# Nanobody variants against a PPOX class F420-dependent oxidoreductase

The starting design was a nanobody (VHH) modelled against a helical patch and neighbouring strands and loops of its target, a PPOX class F420-dependent oxidoreductase from Nitrososphaerota. All structures and binding effects here are computational estimates that only experiments could confirm.

Target sequence: MNLNLFNKILDSKTINLTTYRKSGDAVHTPVWVVTDGTLGYVSTSKSAGKVKRIKNNHNAIIAPCTNSGKITGGKIEIKAEVMELSHTDYKIIDKKFKTKYNLLYIIMKFFRQTGSYGKSEIIMLKEK

Starting nanobody: QVQLQESGGGLVQAGGSLRLSCAASGRTSSLTIMGWFRQAPGKEREFVAAVRLSSGSTYYADSVKGRFTISRDNAKNTVFLQMNSLKPEDTAVYYCAGFVIRINGDVLDLVTYWGKGTQVTVSS

Here is the predicted structure of the unmutated complex.
């Protein structure tokens, strides 16, 4: 069975997540992503603009990119949803981030812990 | 450029204590976080502890919580790792690390500086 483009993009170190303002204007943000083999998961700040945009419009585009956001591969249209996960689900997703990003994730967590308060939001990515 | 120099490693019996030091020199004003990592023979380098230099806030690996304490000197540019209740499993080369953090949205880049390492050996 061939991996589809969705799963290939989710294996990327950084992906460009395109979300839309109510005006229809696209906003491109680089994000980290993990997968359970079926869905993608992005951790972001509760106050991030992408959270508001996704609540208003579930249509999104993902593509592999550099850390600066420059797209490096093929794009795919997907659905994005903002979720709060159970404690158990959060632990599973957290472990996936630790496995994929290791040192970077350790430093990111430490930085978030010692910075401004904010519960993380999880954005779920699924194929249309 | 940042240079890191560890000291304080050695041989100690299980249950004993050691205190590691790491002095930073060079362009140290850009460092955001300093910490300690360790590597036992045949294993990957693993995180031990880190301190945010601006605030003194700390972060520890679960395996060392309650036994190890990271701190910084008010004279600055030096961090310490107080290691108590040492176990044979703590035997490793301990590396000081310094990090310059660059954030871009929800991702970050690190510039990482490593010390040369100091051997800690815990005999049973």
């Amino acid at each position: 069975m061939n991996l589809n483009l969705f799963n290939k993009i989710l294996d990327s170190k950084t992906i460009n997540l395109t979300t839309y303002r109510k005006s229809g204007d696209a906003v491109h943000t680089p994000v980290w992503v993990v997968t359970d083999g079926t869905l993608g998961y992005v951790s972001t700040s509760k106050s991030a603009g992408k959270v508001k945009r996704i609540k208003n419009n579930h249509n999104a585009i993902i593509a592999p990119c550099t850390n600066s956001g420059k797209i490096t591969g093929g794009k795919i249209e997907i659905k994005a949803e903002v979720m709060e996960l159970s404690h158990t689900d959060y632990k599973i997703i957290d472990k996936k981030f630790k496995t994929k990003y290791n040192l970077l994730y350790i430093i990111m967590k430490f930085f978030r812990q010692t910075g401004s308060y904010g519960k993380s939001e999880i954005i779920m990515l699924k194929e249309k | 450029q940042v240079q890191l120099q560890e000291s304080g490693g050695g041989l100690v019996q299980a249950g004993g204590s050691l205190r590691l030091s790491c002095a930073a020199s060079g362009r140290t004003s850009s460092l955001t976080i300093m910490g300690w990592f360790r590597q036992a023979p045949g294993k990957e380098r693993e995180f031990v502890a880190a301190v945010r230099l601006s605030s003194g806030s700390t972060y520890y690996a679960d395996s060392v919580k309650g036994r190890f304490t990271i701190s910084r000197d008010n004279a600055k540019n030096t961090v310490f790792l107080q290691m108590n209740s040492l176990k044979p499993e703590d035997t490793a080369v301990y590396y000081c690390a310094g990090f310059v953090i660059r954030i871009n949205g929800d991702v970050l880049d690190l510039v990482t500086y490593w010390g040369k390492g100091t051997q800690v050996t815990v005999s049973s």

Numbering runs sequentially along each chain, not by an antibody scheme. The nanobody's CDR1, CDR2 and framework covered the target's helical Leu103, Ile106, Phe110, Phe111 and Thr114. CDR3 lay against target Ile107 and Met108 and reached across to Trp32, Thr44, Lys50 and Asn67.

Each variant was built on the best design so far, called the reference, and compared with it. Mutated residues always belong to the nanobody.

## Valine in place of Ile33, proline in place of Ala50, arginine in place of Ile103

Computed binding went up, and this variant became the reference. In CDR1, Val33 touched target Phe111 as well as Phe110, while Pro50 in CDR2 kept alanine's contact with Phe110. Arg103 in CDR3 retained isoleucine's packing on target Phe111 and added packing and a hydrogen bond with Tyr117. Either gain may have helped.

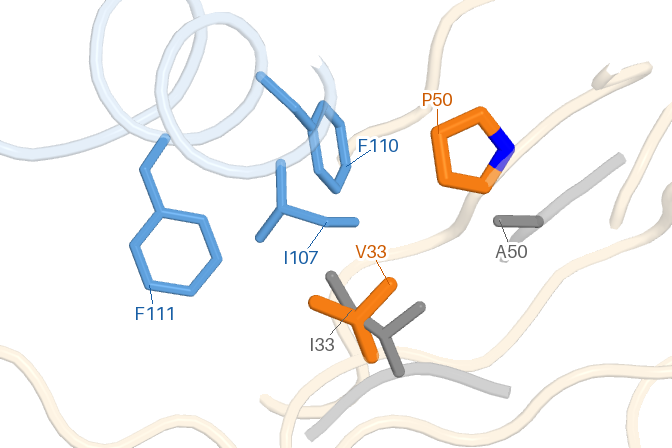
Valine in place of Ile33 and proline in place of Ala50 near target Ile107, Phe110 and Phe111, with old side chains gray, new ones orange and target residues blue. Dashes in these pictures mark polar contacts in a single prediction; the text counts only contacts that most of the models share.

## Serine in place of Tyr59, glycine in place of Phe99

The variant was far inferior by the score and yielded no reliable pose. Tyr59 in CDR2 had rested on target Phe110, and Phe99 in CDR3 on Leu103 and Ile107. Removing both rings probably left too little cover for the hydrophobic helix.

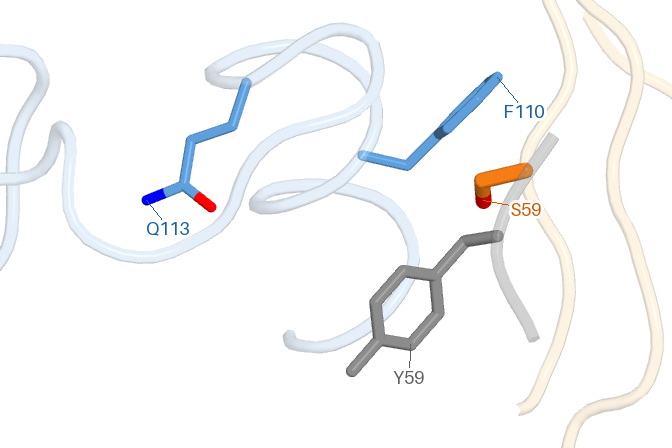
Serine in place of Tyr59, with target Phe110 and Gln113.

## Glycine in place of Val33, threonine in place of Ile101

Computed binding fell sharply. Lacking a side chain, Gly33 lost target Phe110 and only grazed Phe111. The more polar Thr101 in CDR3 kept target Phe111 but lost Ile107. New hydrogen bonds from nanobody Arg52 apparently could not offset the thinner packing.

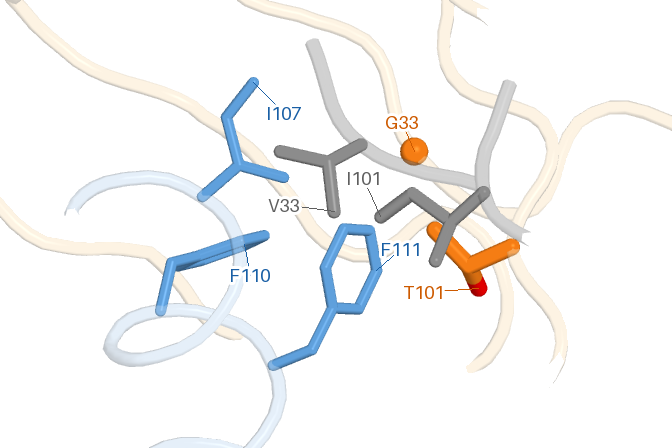
Threonine in place of Ile101 and glycine in place of Val33, with target Ile107, Phe110 and Phe111.

## Tyrosine in place of Ser57, valine in place of Gly105, phenylalanine in place of Leu108

By the score, this combination was much inferior. Tyr57 in CDR2 stayed on target Thr114, and Val105 in CDR3 gained a backbone hydrogen bond to Arg112. Phe108 kept target Trp32 and Met108 but traded Leu104 for Ile107 and Phe111. The added bulk may have unsettled CDR3, which lost packing at positions 99, 101 and 103.

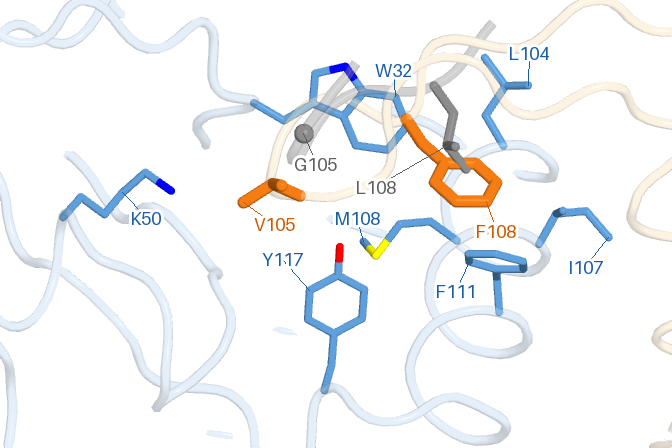
Phenylalanine in place of Leu108 and valine in place of Gly105, with target residues including Trp32, Met108 and Phe111.

## Tyrosine in place of Arg52, arginine in place of Asp106, serine in place of Leu108

Computed binding dropped steeply, with no dependable pose. Arg52 had lain against target Phe110 and Phe111, and Leu108 against Trp32, Leu104 and Met108. Asp106 in CDR3 had bonded to target Thr44 and Lys50, so reversing its charge plausibly replaced attraction with repulsion.

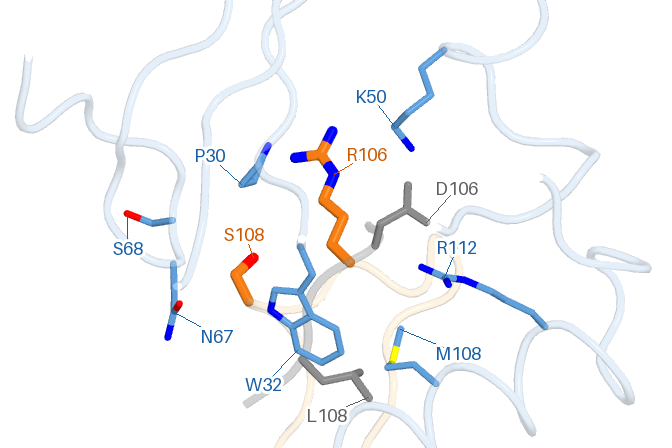
Arginine in place of Asp106 and serine in place of Leu108, with target residues including Trp32, Lys50 and Arg112.

## Isoleucine in place of Thr32, lysine in place of Pro50, valine in place of Ile101

This variant proved far inferior by the score and could not be placed with confidence. Thr32 in CDR1 had touched target Phe111, and Ile101 both Ile107 and Phe111. A long, charged lysine may have fitted poorly where proline met target Phe110, though the cause was not isolated.

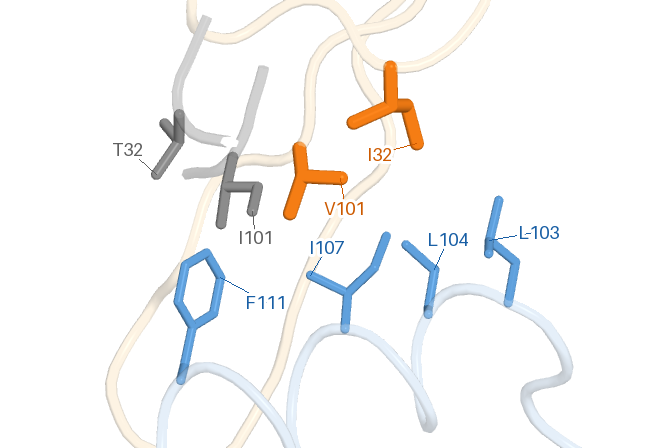
Valine in place of Ile101 and isoleucine in place of Thr32, with target Leu103, Leu104, Ile107 and Phe111.

## Threonine in place of Arg103, glycine in place of Asp106, histidine in place of Leu110

A large fall in computed binding followed, again without a trustworthy pose. The mutations removed the arginine bonded to target Tyr117, the carboxylate paired with Lys50, and the leucine covering Leu103, Leu104 and Ile107. Together these probably cost CDR3 too much support.

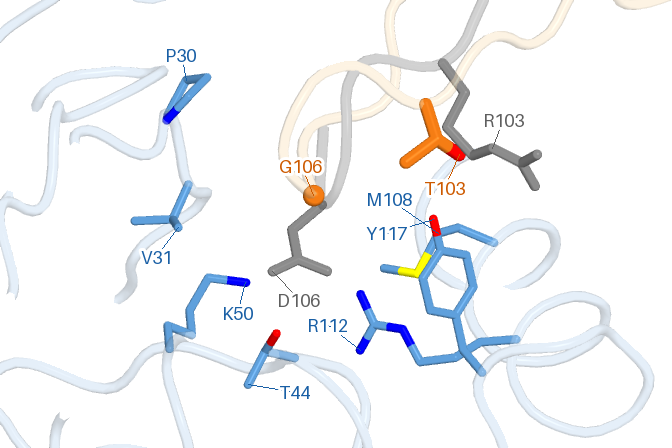
Glycine in place of Asp106 and threonine in place of Arg103, with target residues including Thr44, Lys50 and Tyr117.

## Leucine in place of Val51, valine in place of Ile101, glycine in place of Asp109

The variant was superior by the score and became the reference. Position 51 in CDR2 still only brushed target Phe110, and Val101 kept Ile107 and Phe111. Gly109 in CDR3 gave up a hydrogen bond to target Asn67. Nanobody Arg103 exchanged packing on target Tyr117 for Met108, nearing the positively charged Arg112. These contacts did not clearly explain the gain.

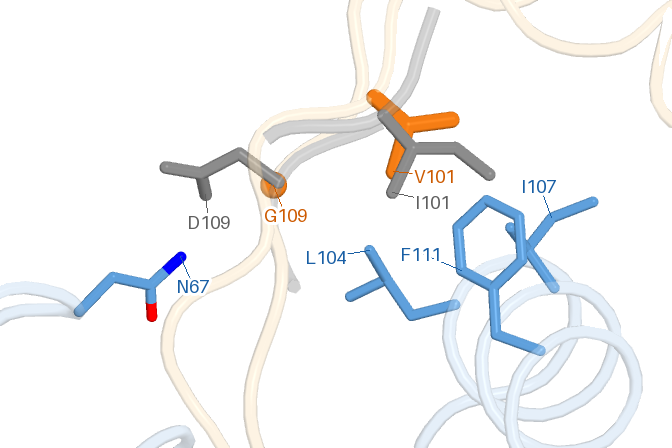
Valine in place of Ile101 and glycine in place of Asp109, with target Asn67, Leu104, Ile107 and Phe111.

## Glycine in place of Arg103, proline in place of Gly109, isoleucine in place of Leu110

Computed binding went down, and the pose shifted. Gly103 lost target Met108, while Pro109 gained packing on Trp32 and Asn67. Ile110 kept target Ile107 but swapped Leu103 and Leu104 for Met108. Nanobody Asn104 also lost its hydrogen bond, suggesting that the reshaped loop sat less well.

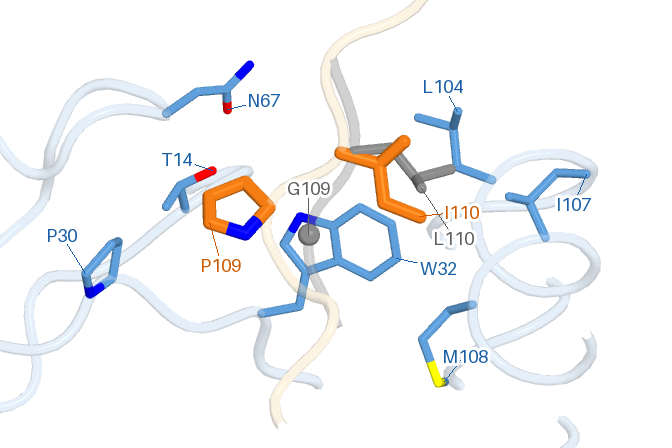
Isoleucine in place of Leu110 and proline in place of Gly109, with target Trp32, Asn67 and Leu104 among others, and the old binder laid onto the new pose.

## Alanine in place of Pro50, phenylalanine in place of Arg52, serine in place of Asn104

The result was far inferior by the score. Ala50 made no steady contact, although alanine had reached target Phe110 in the starting design. Phe52 kept target Phe110 but traded Phe111 for Ile107, and nanobody Val33 lost both aromatic partners. In CDR3, the shorter Ser104 lacked asparagine's hydrogen bond to the target's Asn67 backbone.

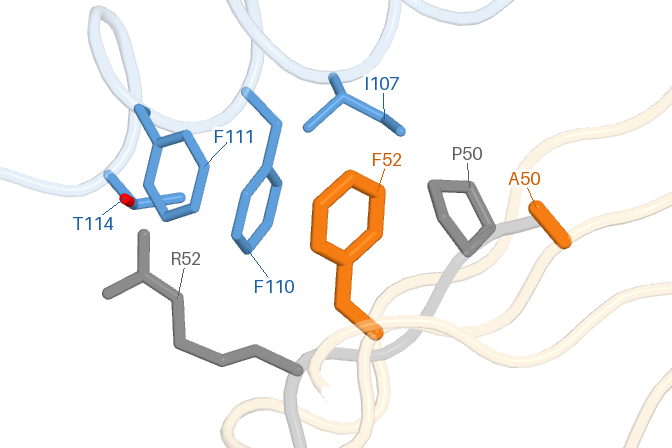
Phenylalanine in place of Arg52 and alanine in place of Pro50, with target Ile107, Phe110, Phe111 and Thr114.

## Valine in place of Pro50, isoleucine in place of Leu51, leucine in place of Val107

Computed binding went down markedly. All three positions kept their partners, with Leu107 in CDR3 still on target Pro30, Val31, Trp32 and Asn67. Elsewhere, Phe99 lost target Leu103 and Arg103 lost target Met108. Subtle shape differences may have mattered, but the contacts hardly explained so large a drop.

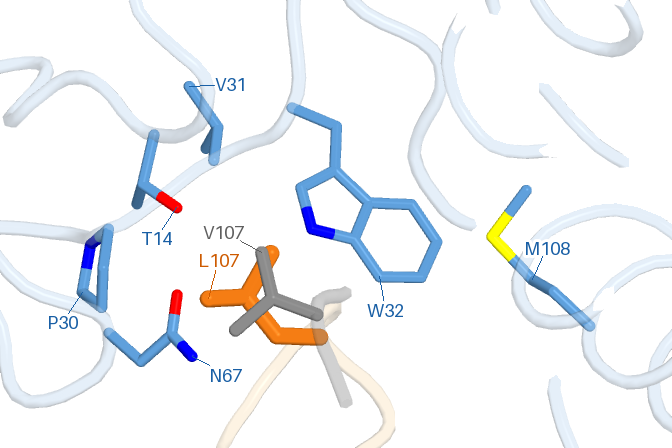
Leucine in place of Val107, with target residues including Pro30, Val31, Trp32 and Asn67.

## Glutamate in place of Arg103, tyrosine in place of Gly105

The score placed this pair far below the reference. Glu103 removed the like-charge pairing with target Arg112 but packed on Tyr117 instead of Met108. Tyr105 found no lasting partner where glycine had skimmed target Met108. The loop seemed to loosen, as Asn104 lost its hydrogen bond and Val107 left target Val31.

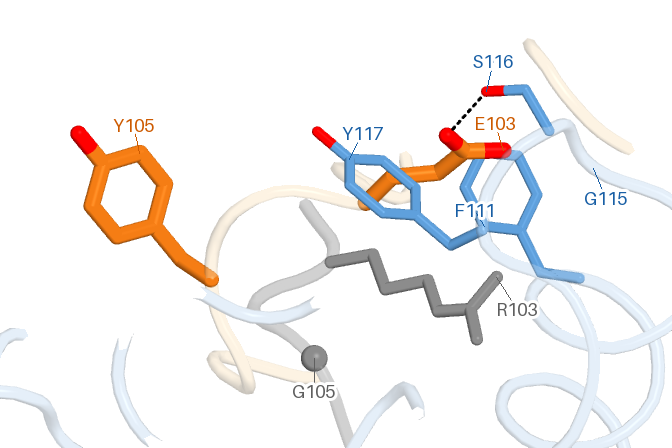
Glutamate in place of Arg103 and tyrosine in place of Gly105, with target Phe111 and Tyr117 among others, and the old binder laid onto the new pose.

## Methionine in place of Val33, histidine in place of Asp106

Computed binding declined steeply, and no credible pose emerged. Val33 had fitted against target Phe110 and Phe111, where methionine may have been too long. Asp106 by now formed salt bridges with both target Lys50 and Arg112, which a largely neutral histidine could not reproduce.

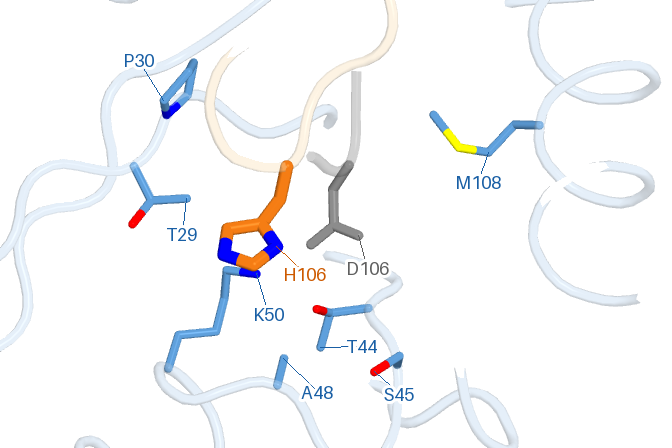
Histidine in place of Asp106, with target residues including Thr44 and Lys50.

## Arginine in place of Tyr59, valine in place of Phe99, phenylalanine in place of Leu108

This variant was greatly inferior by the score. Arg59 stayed on target Phe110, but the smaller Val99 held only Ile107, losing Leu103. Phe108 gained target Phe111 while losing Leu104, Ile107 and a backbone hydrogen bond to Asn67. Nanobody Leu110 also left target Leu103, so poorer coverage of that end of the helix was a plausible cause.

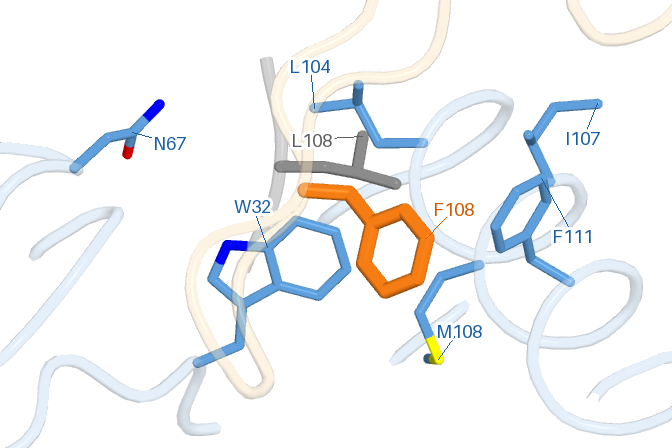
Phenylalanine in place of Leu108, with target residues including Trp32, Leu104 and Phe111.

## Glutamate in place of Arg103, tyrosine in place of Asn104

Computed binding decreased. Glu103 lay on target Phe111 rather than Met108. Tyr104 packed on target Asn67 and Ser68 but lost asparagine's hydrogen bond, and nanobody Leu108 left target Leu104. Relieving the like-charge pairing with target Arg112 apparently did not compensate.

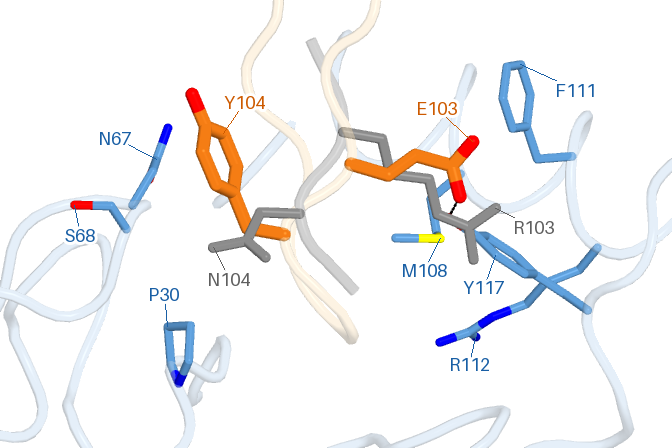
Glutamate in place of Arg103 and tyrosine in place of Asn104, with target residues including Asn67, Ser68 and Arg112.

## Phenylalanine in place of Leu51, aspartate in place of Gly109

Superior by the score, this variant became the reference. Phe51, like leucine, scarcely reached target Phe110. Where glycine had made only glancing contact, Asp109 restored the hydrogen bond to target Asn67 and added a salt bridge with Lys13. That bridge may have helped, but an earlier variant had improved while losing this aspartate, so its value remained uncertain.

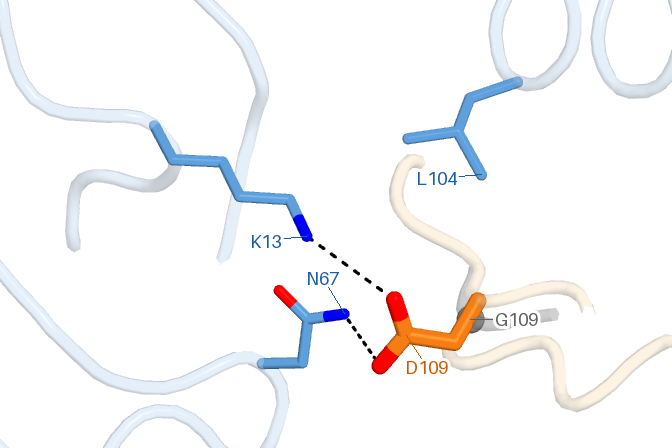
Aspartate in place of Gly109, with target Lys13, Asn67 and Leu104.

## Lysine in place of Arg52, threonine in place of Ser57, asparagine in place of Asp106

Computed binding went down substantially. Lys52 kept target Phe110 but lost Phe111, while Thr57 added Phe110 to its Thr114 contact. Asn106 hydrogen-bonded to target Lys50 but lost Thr44 and both salt bridges. Since asparagine resembles aspartate in shape, the missing charge was a likely contributor.

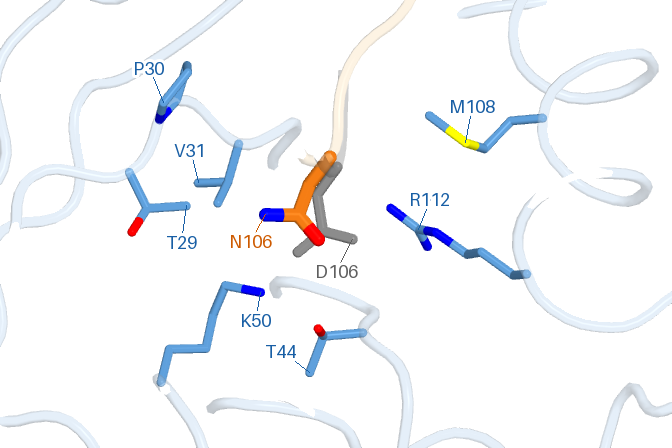
Asparagine in place of Asp106, with target residues including Thr44, Lys50 and Arg112.

## The final design

The best design carried valine in place of Ile33, proline in place of Ala50, phenylalanine in place of Val51, valine in place of Ile101 and arginine in place of Ile103. It was far superior to the start by the score, with a confidently predicted interface.

Final nanobody: QVQLQESGGGLVQAGGSLRLSCAASGRTSSLTVMGWFRQAPGKEREFVAPFRLSSGSTYYADSVKGRFTISRDNAKNTVFLQMNSLKPEDTAVYYCAGFVVRRNGDVLDLVTYWGKGTQVTVSS

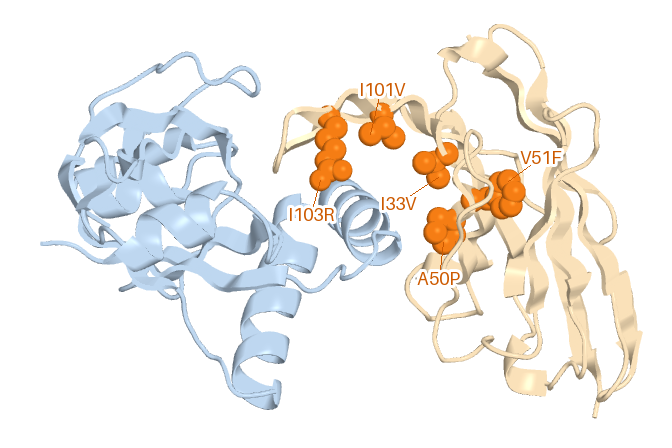
The final complex, with the target pale blue, the nanobody pale orange and side chains that differ from the start as orange spheres.

## What the predictions favored

No mutation was tested alone, so these preferences are inferences. The predictions favored close packing on the target's hydrophobic helix. Compact Val33 and Pro50, with Arg52 and Tyr59, surrounded target Phe110 and Phe111. Nanobody Phe99, Val101, Leu108 and Leu110 supplied nonpolar cover from target Leu103 to Phe111, aided by framework Phe37 and Phe47, while Val107 fitted beside target Trp32.

The polar edge favored a carboxylate at nanobody position 106, facing target Thr44, Lys50 and Arg112; every variant without it was far inferior by the score. Asn104 and Asp109 hydrogen-bonded to target Asn67, with Asp109 also reaching Lys13. Arg103 was accommodated despite nearby target Arg112.

The predictions argued against neutralizing or reversing Asp106, shrinking Phe99, replacing Arg52 or Pro50, enlarging Gly105, or putting an aromatic ring in place of Leu108.